The target is the molybdopterin synthase sulfur carrier subunit from Gammaproteobacteria.

Target sequence: MLKILYFARLRDEVGCSKELLQWQDHFASVNDIKTLLNQRGEPWQQAFSDNILHAVNQHVVQSDHAITDGDEIAFFPPVTGG

Starting antibody Fv, numbered sequentially along each chain: VH: QVQLQESGPGLVKPSETLSLTCTVSGGSVDDEEYYWGWIRQPPGKGLEWIGSIFFGRITAYNPSLKSRVTISVDTSKNQFSLKMNSMTAADTAVYYCARGRSYDYLDDDDDGGSGFEYWGQGTLVTVSS VL: QSALTQPPSVSGAPGQRVAISCTGSSAYIGDDNSVHWYQQLPRTAPKLLIYGNDKRPSGVPDRFSGSQSGTSASLVITGLQPEDEADYFCQSIVKDTLYIVFGTGTKVTVL

Backbone model:
């Protein structure tokens, strides 16, 4: 199982602060999780439509960062304005 | 008005661990609008970011210090802390805690991230035997 | 070493204009990064002077202004005052990260 956390604007938009996601053997990186969540449609598509940041196990990473079963993945908006 | 106050030892022996605490008053350390950071300044030198904690959970550390640094939050005491292992004379500096604005979903042009708005007064940490 | 470079010092007479540059690569300064500026008076903590490239916090005089173009940012002080003698630091966050970087610092001397 993966533990997914949503902070700030993302939490408000998707309507939850956390969820468990079933691990699948084809998962390789954070990008795979973003793709899966986007495939749900709204409100995930809108929440993930802008630039967002990600963390794995409490540390900020890029979207190509590898993941393994049992990881915690967090999504949150950028700290800097655009 | 939010205020930040550093506390901890002013003297640390080489190879020992520094522990500093920042006490927050006039605001809450778990307010997700803000992030909390540690910055140091060696005497006569510039500012070096050590690390910050966002949303009470997500940490980012200066890559050059990352292996020795832990930042944590204690919401029950309204504090956040710095732990830095394996101190050397090169770590002698004034250590500041500070608060910045983590994000803004209202108006992204005017209320975006603001850098560090509030700083503690700083505490000198000397590494000497 | 810092990835944001500033001149070590600048000087001017009272009433004059001084400018402080802050230069980095596109990872540190660009269209997607905001630059903040701090004033540090002797033996005091830094004070936020400019945020979001060009915005002044309440209480900062309008003789202080900031701008950003390309991979460079600038702090301008017009009508230079004796109390403006201080160290000035720029700061950004590395693109697509939470990593914070301070500039090398500039000492402003009022002649």
């Amino acid at each position: 199982m993966l533990k997914i956390l949503y902070f700030a604007r993302l939490r408000d938009e998707v309507g939850c602060s956390k969820e468990l996601l079933q691990w699948q053997d084809h998962f390789a990186s954070v990008n795979d999780i973003k793709t899966l969540l986007n495939q749900r449609g709204e409100p995930w598509q809108q929440a993930f439509s802008d630039n967002i940041l990600h963390a794995v196990n409490q540390h900020v990473v890029q979207s190509d960062h590898a993941i393994t079963d049992g990881d915690e993945i967090a999504f949150f908006p950028p700290v800097t304005g655009g | 008005q939010v205020q930040l106050q550093e506390s901890g030892p002013g003297l640390v022996k080489p190879s020992e661990t520094l522990s500093l605490t920042c006490t927050v008053s006039g605001g809450s350390v778990d307010d997700e609008e803000y992030y909390w950071g540690w910055i140091r300044q060696p005497p006569g030198k510039g500012l070096e970011w050590i690390g910050s904690i966002f949303f009470g959970r997500i940490t980012a550390y200066n890559p050059s210090l990352k292996s020795r640094v832990t930042i944590s939050v204690d919401t029950s005491k309204n504090q956040f802390s710095l732990k830095m292992n394996s101190m050397t004379a090169a770590d002698t500096a004034v250590y500041y805690c500070a608060r910045g604005r983590s994000y803004d979903y209202l108006d992204d042009d005017d209320d975006g991230g603001s850098g560090f708005e509030y700083w503690g007064q700083g505490t000198l940490v000397t590494v000497s035997s | 070493q810092s990835a944001l470079t500033q001149p070590p010092s600048v000087s001017g007479a009272p009433g004059q204009r001084v400018a402080i540059s802050c230069t980095g690569s596109s990872a540190y300064i660009g269209d997607d990064n905001s630059v903040h500026w701090y004033q540090q008076l002797p033996r005091t903590a830094p004070k936020l002077l400019i945020y979001g490239n060009d915005k002044r916090p309440s209480g900062v005089p309008d003789r202080f202004s900031g701008s950003q173009s390309g991979t460079s940012a600038s702090l301008v002080i017009t009508g230079l005052q004796p109390e403006d003698e201080a160290d000035y630091f720029c700061q950004s966050i590395v693109k697509d990260t939470l990593y914070i970087v301070f500039g090398t610092g500039t000492k402003v001397t009022v002649l």

All structures and binding outcomes here are model predictions, not measurements.

## Trial 1

Heavy E32→Y + F54→Q + Y103→F + G113→T scores far below the starting design, which remains the template, the best design so far. The variant has no reliable pose, so its contacts cannot be read. The original residues offer a salt bridge from heavy E32 to target R11, packing from heavy F54 and Y103 on target V79 and P77 respectively, and a backbone hydrogen bond from heavy G113 to V79. Any of these could matter.

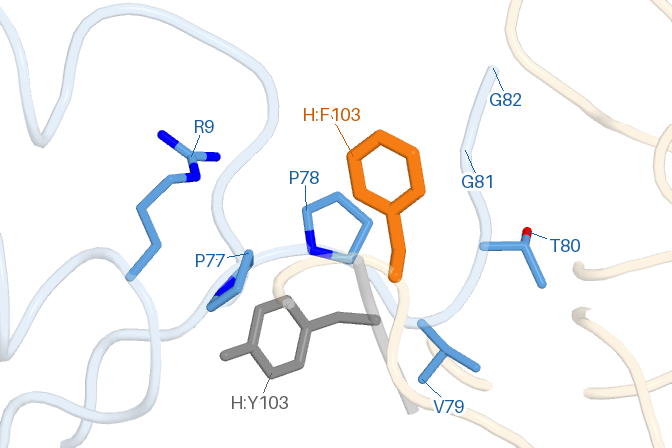
Heavy Y103→F near target R9 and P77 to G82, with the old side chain gray, the new one orange and the target's residues blue. Dashes in these pictures mark polar contacts in a single prediction; the description keeps to bonds found in a majority of the models.

## Trial 2

The calculation disfavors heavy F55→M + G113→L. Methionine still lies against target F7 and F76, though a flexible chain may suit that aromatic patch less well than a ring. The leucine loses glycine's backbone bond to target V79, and light I93 also slips off that valine.

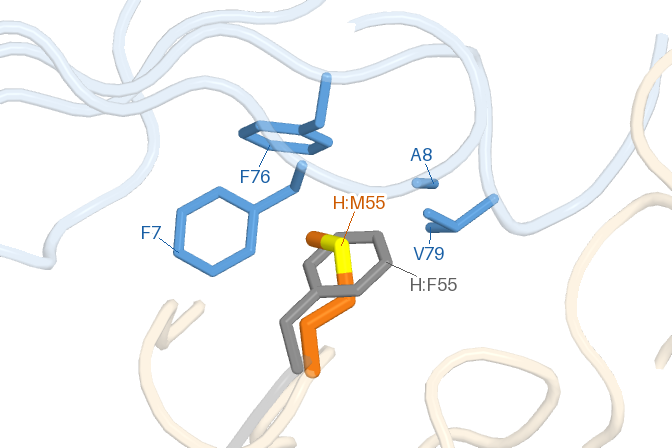
Heavy F55→M with target F7, A8, F76 and V79.

## Trial 3

Heavy F54→M + Y103→I scores below the template. Methionine keeps the contact with target V79, while isoleucine trades target P77 for P78 and V79 and bonds to the V79 backbone. Heavy G113 and light I93, however, both let go of V79. The target's tail seems to be held differently, without being held better.

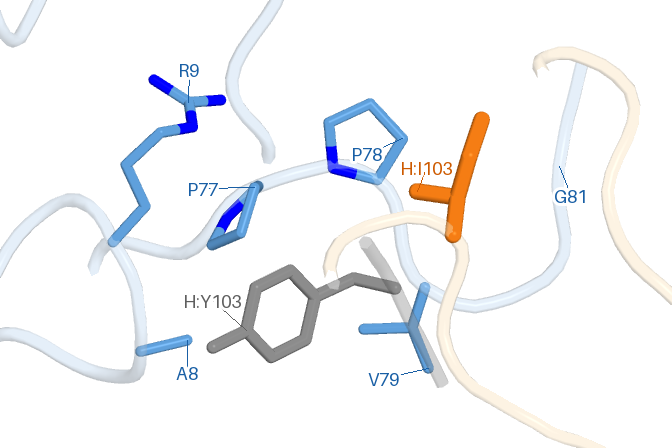
Heavy Y103→I with target A8, R9, P77 to V79 and G81.

## Trial 4

Heavy S114→G + light L98→A is favored by the calculation and becomes the template. In CDR-L3, leucine reaches target L53, V60, F76 and V79, whereas alanine touches only V60. Heavy position 114 has no lasting contact before or after.

Nearby, heavy F55 gains target A8 and heavy A60 gains target V60, although heavy R57 and G113 give up contacts. Smaller residues may let the loops settle more comfortably, but neither replacement is tested alone.

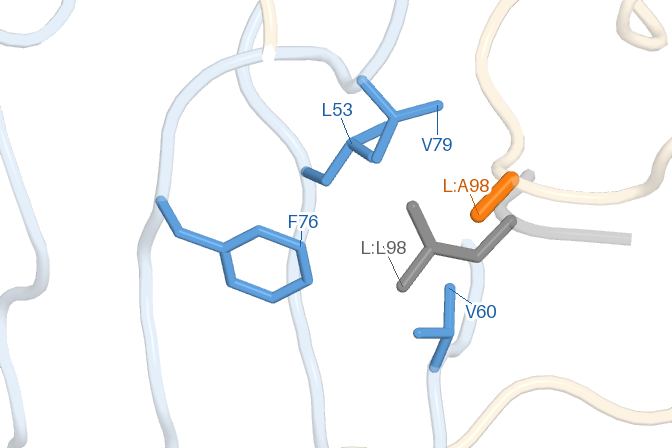
Light L98→A with target L53, V60, F76 and V79.

## Trial 5

Heavy Y103→S + light I93→S scores level with the template, so neither is kept. In this template the tyrosine covers target R9, P77, T80 and G81 and bonds to the P78 backbone; serine makes only a backbone bond to V79. Light S93 replaces packing on target V79 and T80 with hydrogen bonds to T80. Those bonds, with new packing from heavy Y35, F54 and F55, may offset the missing ring.

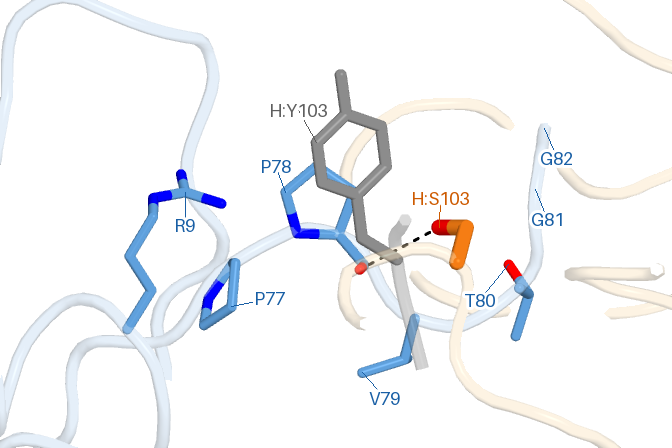
Heavy Y103→S with target R9 and P77 to G82.

## Trial 6

Heavy Y35→F + R57→K + S102→N + light T97→I scores above the template, and all four are carried forward. Lysine preserves the salt bridge to target E72 while shifting from F7 to Q58. Light I97 packs against target Q62, which threonine only grazes, plausibly because isoleucine offers more nonpolar surface.

Heavy F35 stays on target V79, and heavy N102 only brushes it. Heavy G113 gains a backbone bond to target T80, while light A98 leaves V60. The credit belongs to the set.

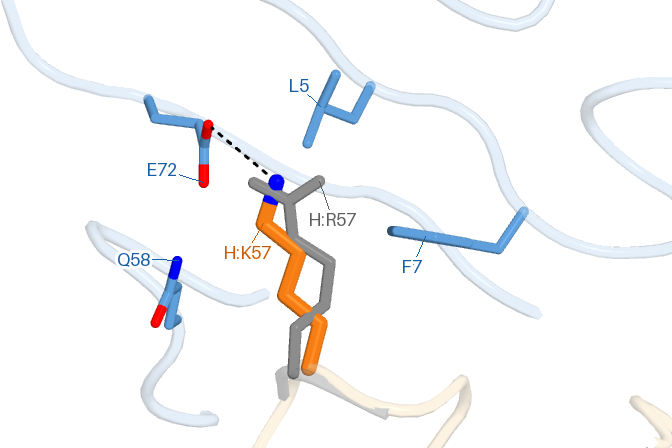
Heavy R57→K with target L5, F7, Q58 and E72.

## Trial 7

Heavy Y103→N + G114→K is disfavored. In the current template, both of these CDR-H3 positions bond to the backbone of target V79, and both bonds now disappear. Asparagine keeps target T80 but loses G81, and lysine finds no stable partner. Glycine can adopt backbone angles that other residues resist, which may be what position 114 needs.

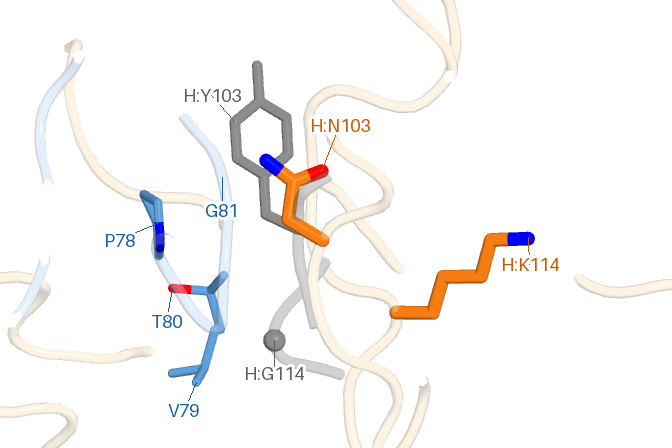
Heavy Y103→N + G114→K with target P78 to G81.

## Trial 8

The calculation strongly disfavors heavy F55→L + Y103→E + G114→S + light I93→V. The pose moves, and heavy positions 103 and 114 again lose their backbone bonds to target V79, with glutamate resting on P78 instead. Leucine keeps target F7 and F76 but exchanges A8 for V79. Light V93 lands on target G81 and G82 in place of V79 and T80, suggesting that the tail has slid out of register.

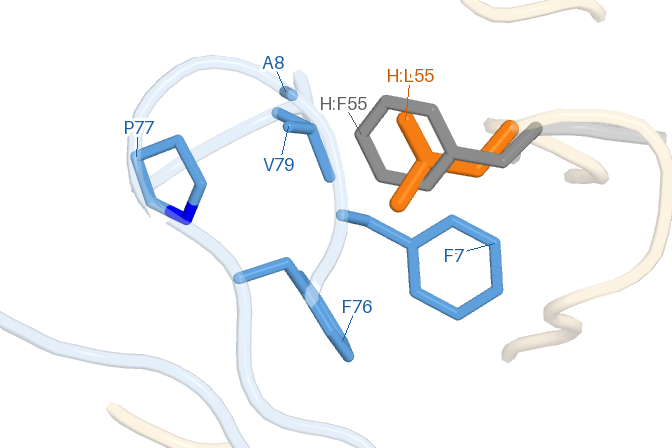
Heavy F55→L with target F7, A8, F76, P77 and V79.

## Trial 9

Heavy K57→T + T59→S + Y105→W + G114→F scores below the template. Uncharged T57 gives up the salt bridge to target E72. Serine keeps the backbone pairing with target Q58 and V60 but loses threonine's other hydrogen bonds, to Q58 and H59. Position 105 stays marginal.

Heavy F114 finds target L53 and P78, but the pose shifts and the CDR-H3 backbone bonds to V79 vanish. New hydrophobic contact apparently does not cover these losses.

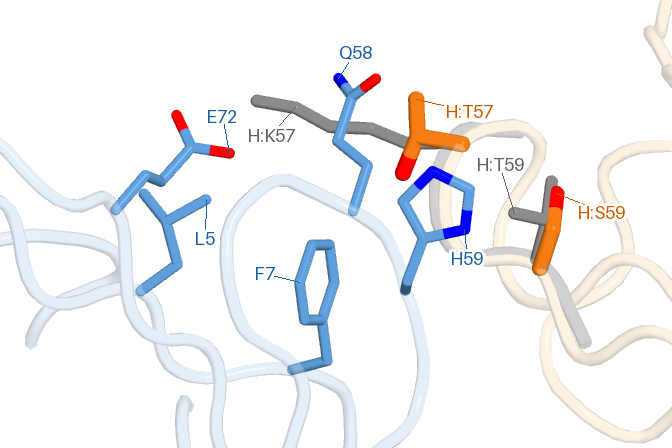
Heavy T59→S + K57→T with target L5, F7, Q58, H59 and E72.

## Trial 10

Heavy K57→G + Y103→S + Y105→E + light I97→S falls far below the template's score. Glutamate gains a salt bridge to target R9 and packing on P77, but the other replacements all remove something. Glycine loses the bridge to target E72, heavy S103 loses G81, and light S97 only skims Q62. An attractive new charge pair does not rescue this set.

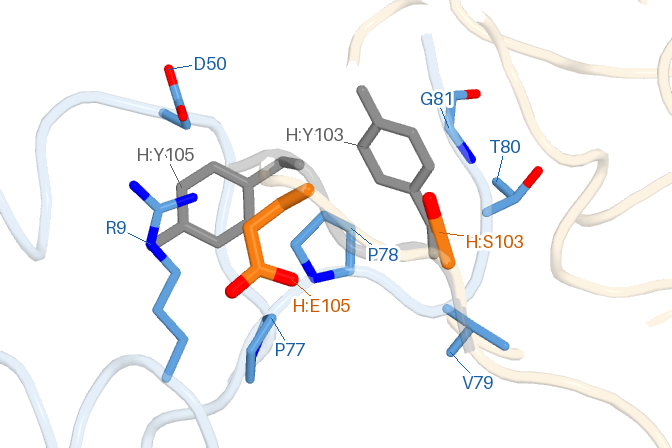
Heavy Y103→S + Y105→E with target R9, D50 and P77 to G81.

## Trial 11

Heavy D104→S + light D31→W + I93→R + I97→A is disfavored by the calculation. Heavy S104 picks up target T80, while light R93 loses T80 and keeps V79. Light A97 still reaches target Q62, and light W31 has no lasting contact. The likelier cost is indirect: the pose shifts, separating heavy K57 from target E72 and breaking heavy Y103's backbone bond to V79.

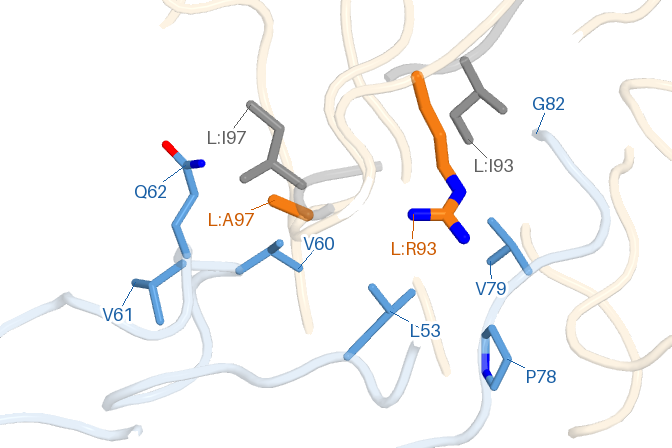
Light I97→A + I93→R with target L53, V60 to Q62, P78, V79 and G82.

## Trial 12

Heavy A60→R + light D31→Y scores far below the template. Arginine touches target V60 just as alanine does, but puts a long, charged side chain against a nonpolar one. Tyrosine loses aspartate's faint contact with target G82. Heavy F35, heavy G113 and light I93 also lose contacts at target V79 or T80, though these changes do not clearly explain so large a drop.

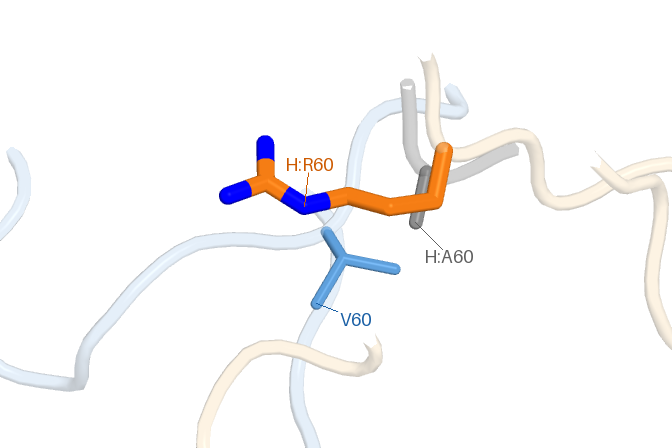
Heavy A60→R with target V60.

## Trial 13

The calculation disfavors heavy F55→L + K57→R, both in CDR-H2. Arginine keeps the bridge to target E72 and moves from Q58 back to F7. Leucine holds target F7 and F76 but misses A8. As with methionine earlier, a nonaromatic side chain may fill this patch less well, although the arginine could share the blame.

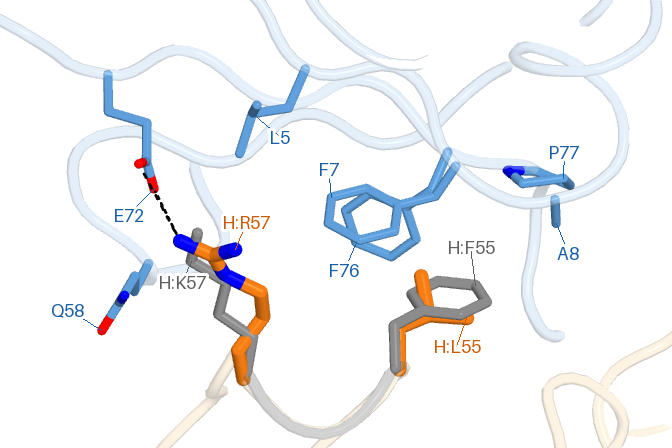
Heavy K57→R + F55→L with target L5, F7, A8, Q58, E72, F76 and P77.

## Trial 14

Heavy F55→Q + Y105→W + light I93→W + D96→H is strongly disfavored, and the model cannot place the variant with confidence. Glutamine puts a polar group where phenylalanine meets target F7, A8 and F76, and light W93 adds bulk where isoleucine meets V79 and T80. Both are plausible causes, since the other two positions make only glancing contacts in the template.

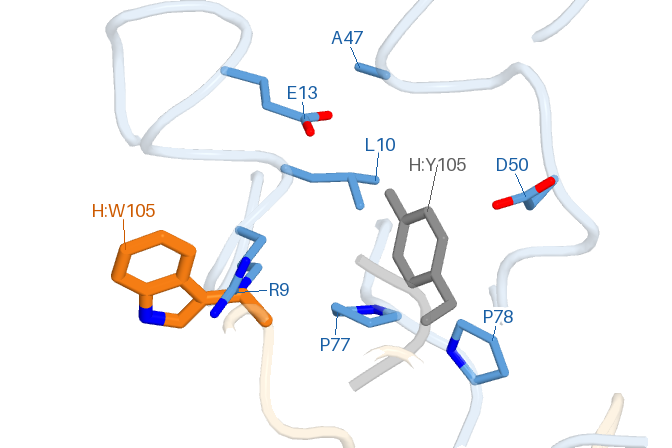
Heavy Y105→W, laid onto the template's pose, with target R9, L10, E13, A47, D50, P77 and P78.

## Trial 15

Heavy K57→I + A60→T + N102→S + Y103→D scores about even with the template, which stays. Isoleucine trades target E72 and Q58 for packing on F7, so the salt bridge appears dispensable in this combination. Threonine stays on target V60, and serine remains peripheral. Aspartate loses target G81 but keeps T80 and the V79 backbone bond, showing that an even score is possible without a ring here.

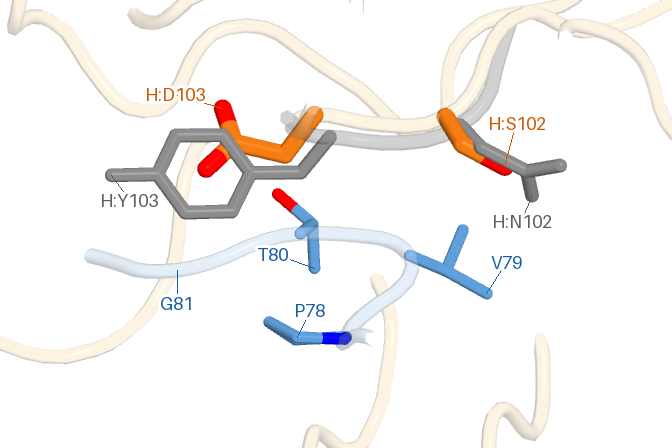
Heavy Y103→D + N102→S with target P78 to G81.

## Trial 16

The calculation is indifferent to heavy T59→V + D104→E + L106→V + light D32→N, and the template is unchanged. Valine, branched like threonine, keeps the backbone pairing with target Q58 and V60 and packs on H59 instead of hydrogen bonding to it. The longer glutamate reaches target P77 and forms a salt bridge with R9, perhaps balancing the lost hydrogen bonds. Heavy V106 and light N32 make no persistent contact.

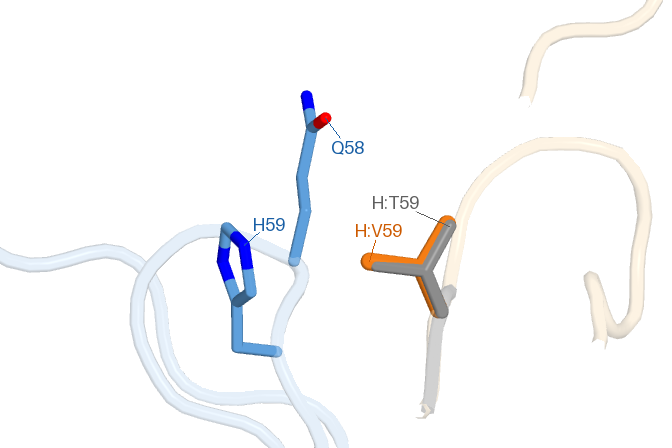
Heavy T59→V with target Q58 and H59.

## Trial 17

Heavy G113→L + light D32→Y scores far below the template. Leucine loses glycine's backbone bond to target T80, and heavy Y103 lets go of V79, T80 and G81. Light position 32 only grazes the tail in either form. Every set that replaces heavy G113 has been disfavored, suggesting that a side chain here disturbs how CDR-H3 meets the target.

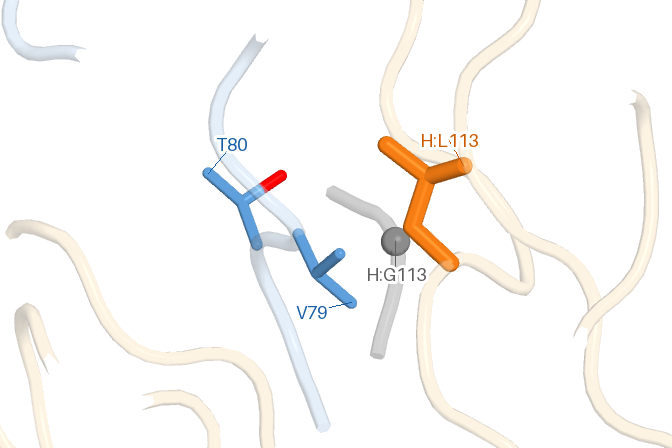
Heavy G113→L with target V79 and T80.

## Trial 18

Heavy F35→Y + R101→K is favored by the calculation and becomes the template. The restored CDR-H1 tyrosine packs on target T80 instead of V79, while lysine, like arginine, only brushes V79. Heavy F54 gains T80, and heavy F55 and N102 gain V79. Heavy Y103, heavy G113 and light I93 each lose a tail contact, so the net benefit is hard to trace to either replacement.

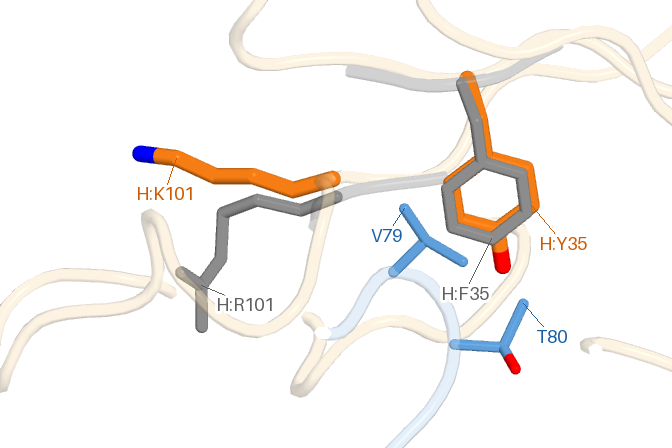
Heavy F35→Y + R101→K with target V79 and T80.

## What the target wants

The best design overall comes from trial 18, scoring far above the start with a confidently predicted interface. It carries heavy R57→K + R101→K + S102→N + S114→G + light T97→I + L98→A.

Final sequence: VH: QVQLQESGPGLVKPSETLSLTCTVSGGSVDDEEYYWGWIRQPPGKGLEWIGSIFFGKITAYNPSLKSRVTISVDTSKNQFSLKMNSMTAADTAVYYCARGKNYDYLDDDDDGGGGFEYWGQGTLVTVSS VL: QSALTQPPSVSGAPGQRVAISCTGSSAYIGDDNSVHWYQQLPRTAPKLLIYGNDKRPSGVPDRFSGSQSGTSASLVITGLQPEDEADYFCQSIVKDIAYIVFGTGTKVTVL

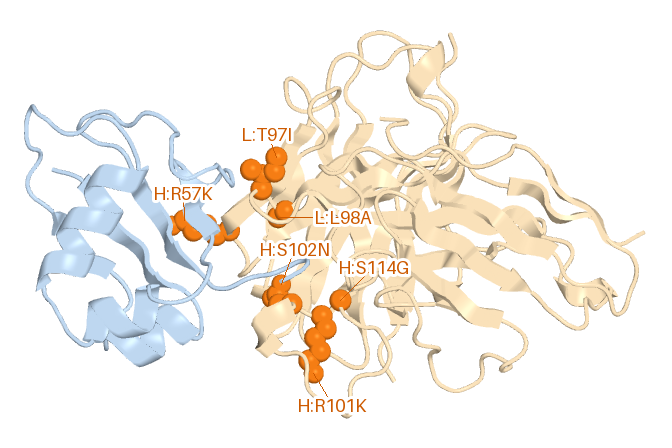
The final complex, with the target pale blue, the binder pale orange and side chains that differ from the start as orange spheres.

The predictions favor a hydrophobic CDR-H2 against the target's strands. Heavy F55 and I58 cover target F7 and F76, and every set that replaces F55 scores lower. Heavy T59 pairs with the backbone of target Q58 and V60, with valine tolerated in one combination. Beside it, heavy position 60 seems to suit a small residue, and light I97 rests on target Q62.

The target's tail, P77 to G82, is held by aromatic heavy Y35, F54 and Y103, by light I93, and by backbone bonds from CDR-H3. Position 103 can take a small polar residue in some combinations. The calculation favors keeping glycine at heavy 113 and 114, and the small alanine at light 98 belongs to a favored pair.

Complementary charges complete the modelled interface: heavy E32 with target R11, heavy D104 with target R9, and heavy K57 with target E72. Adding a salt bridge does not guarantee a higher score, however. Though the replacements are never tested singly, the predictions argue against bulky residues at heavy 60, 113 and 114 or light 31 and 93, and against combinations that pull CDR-H3 off the backbone of target V79.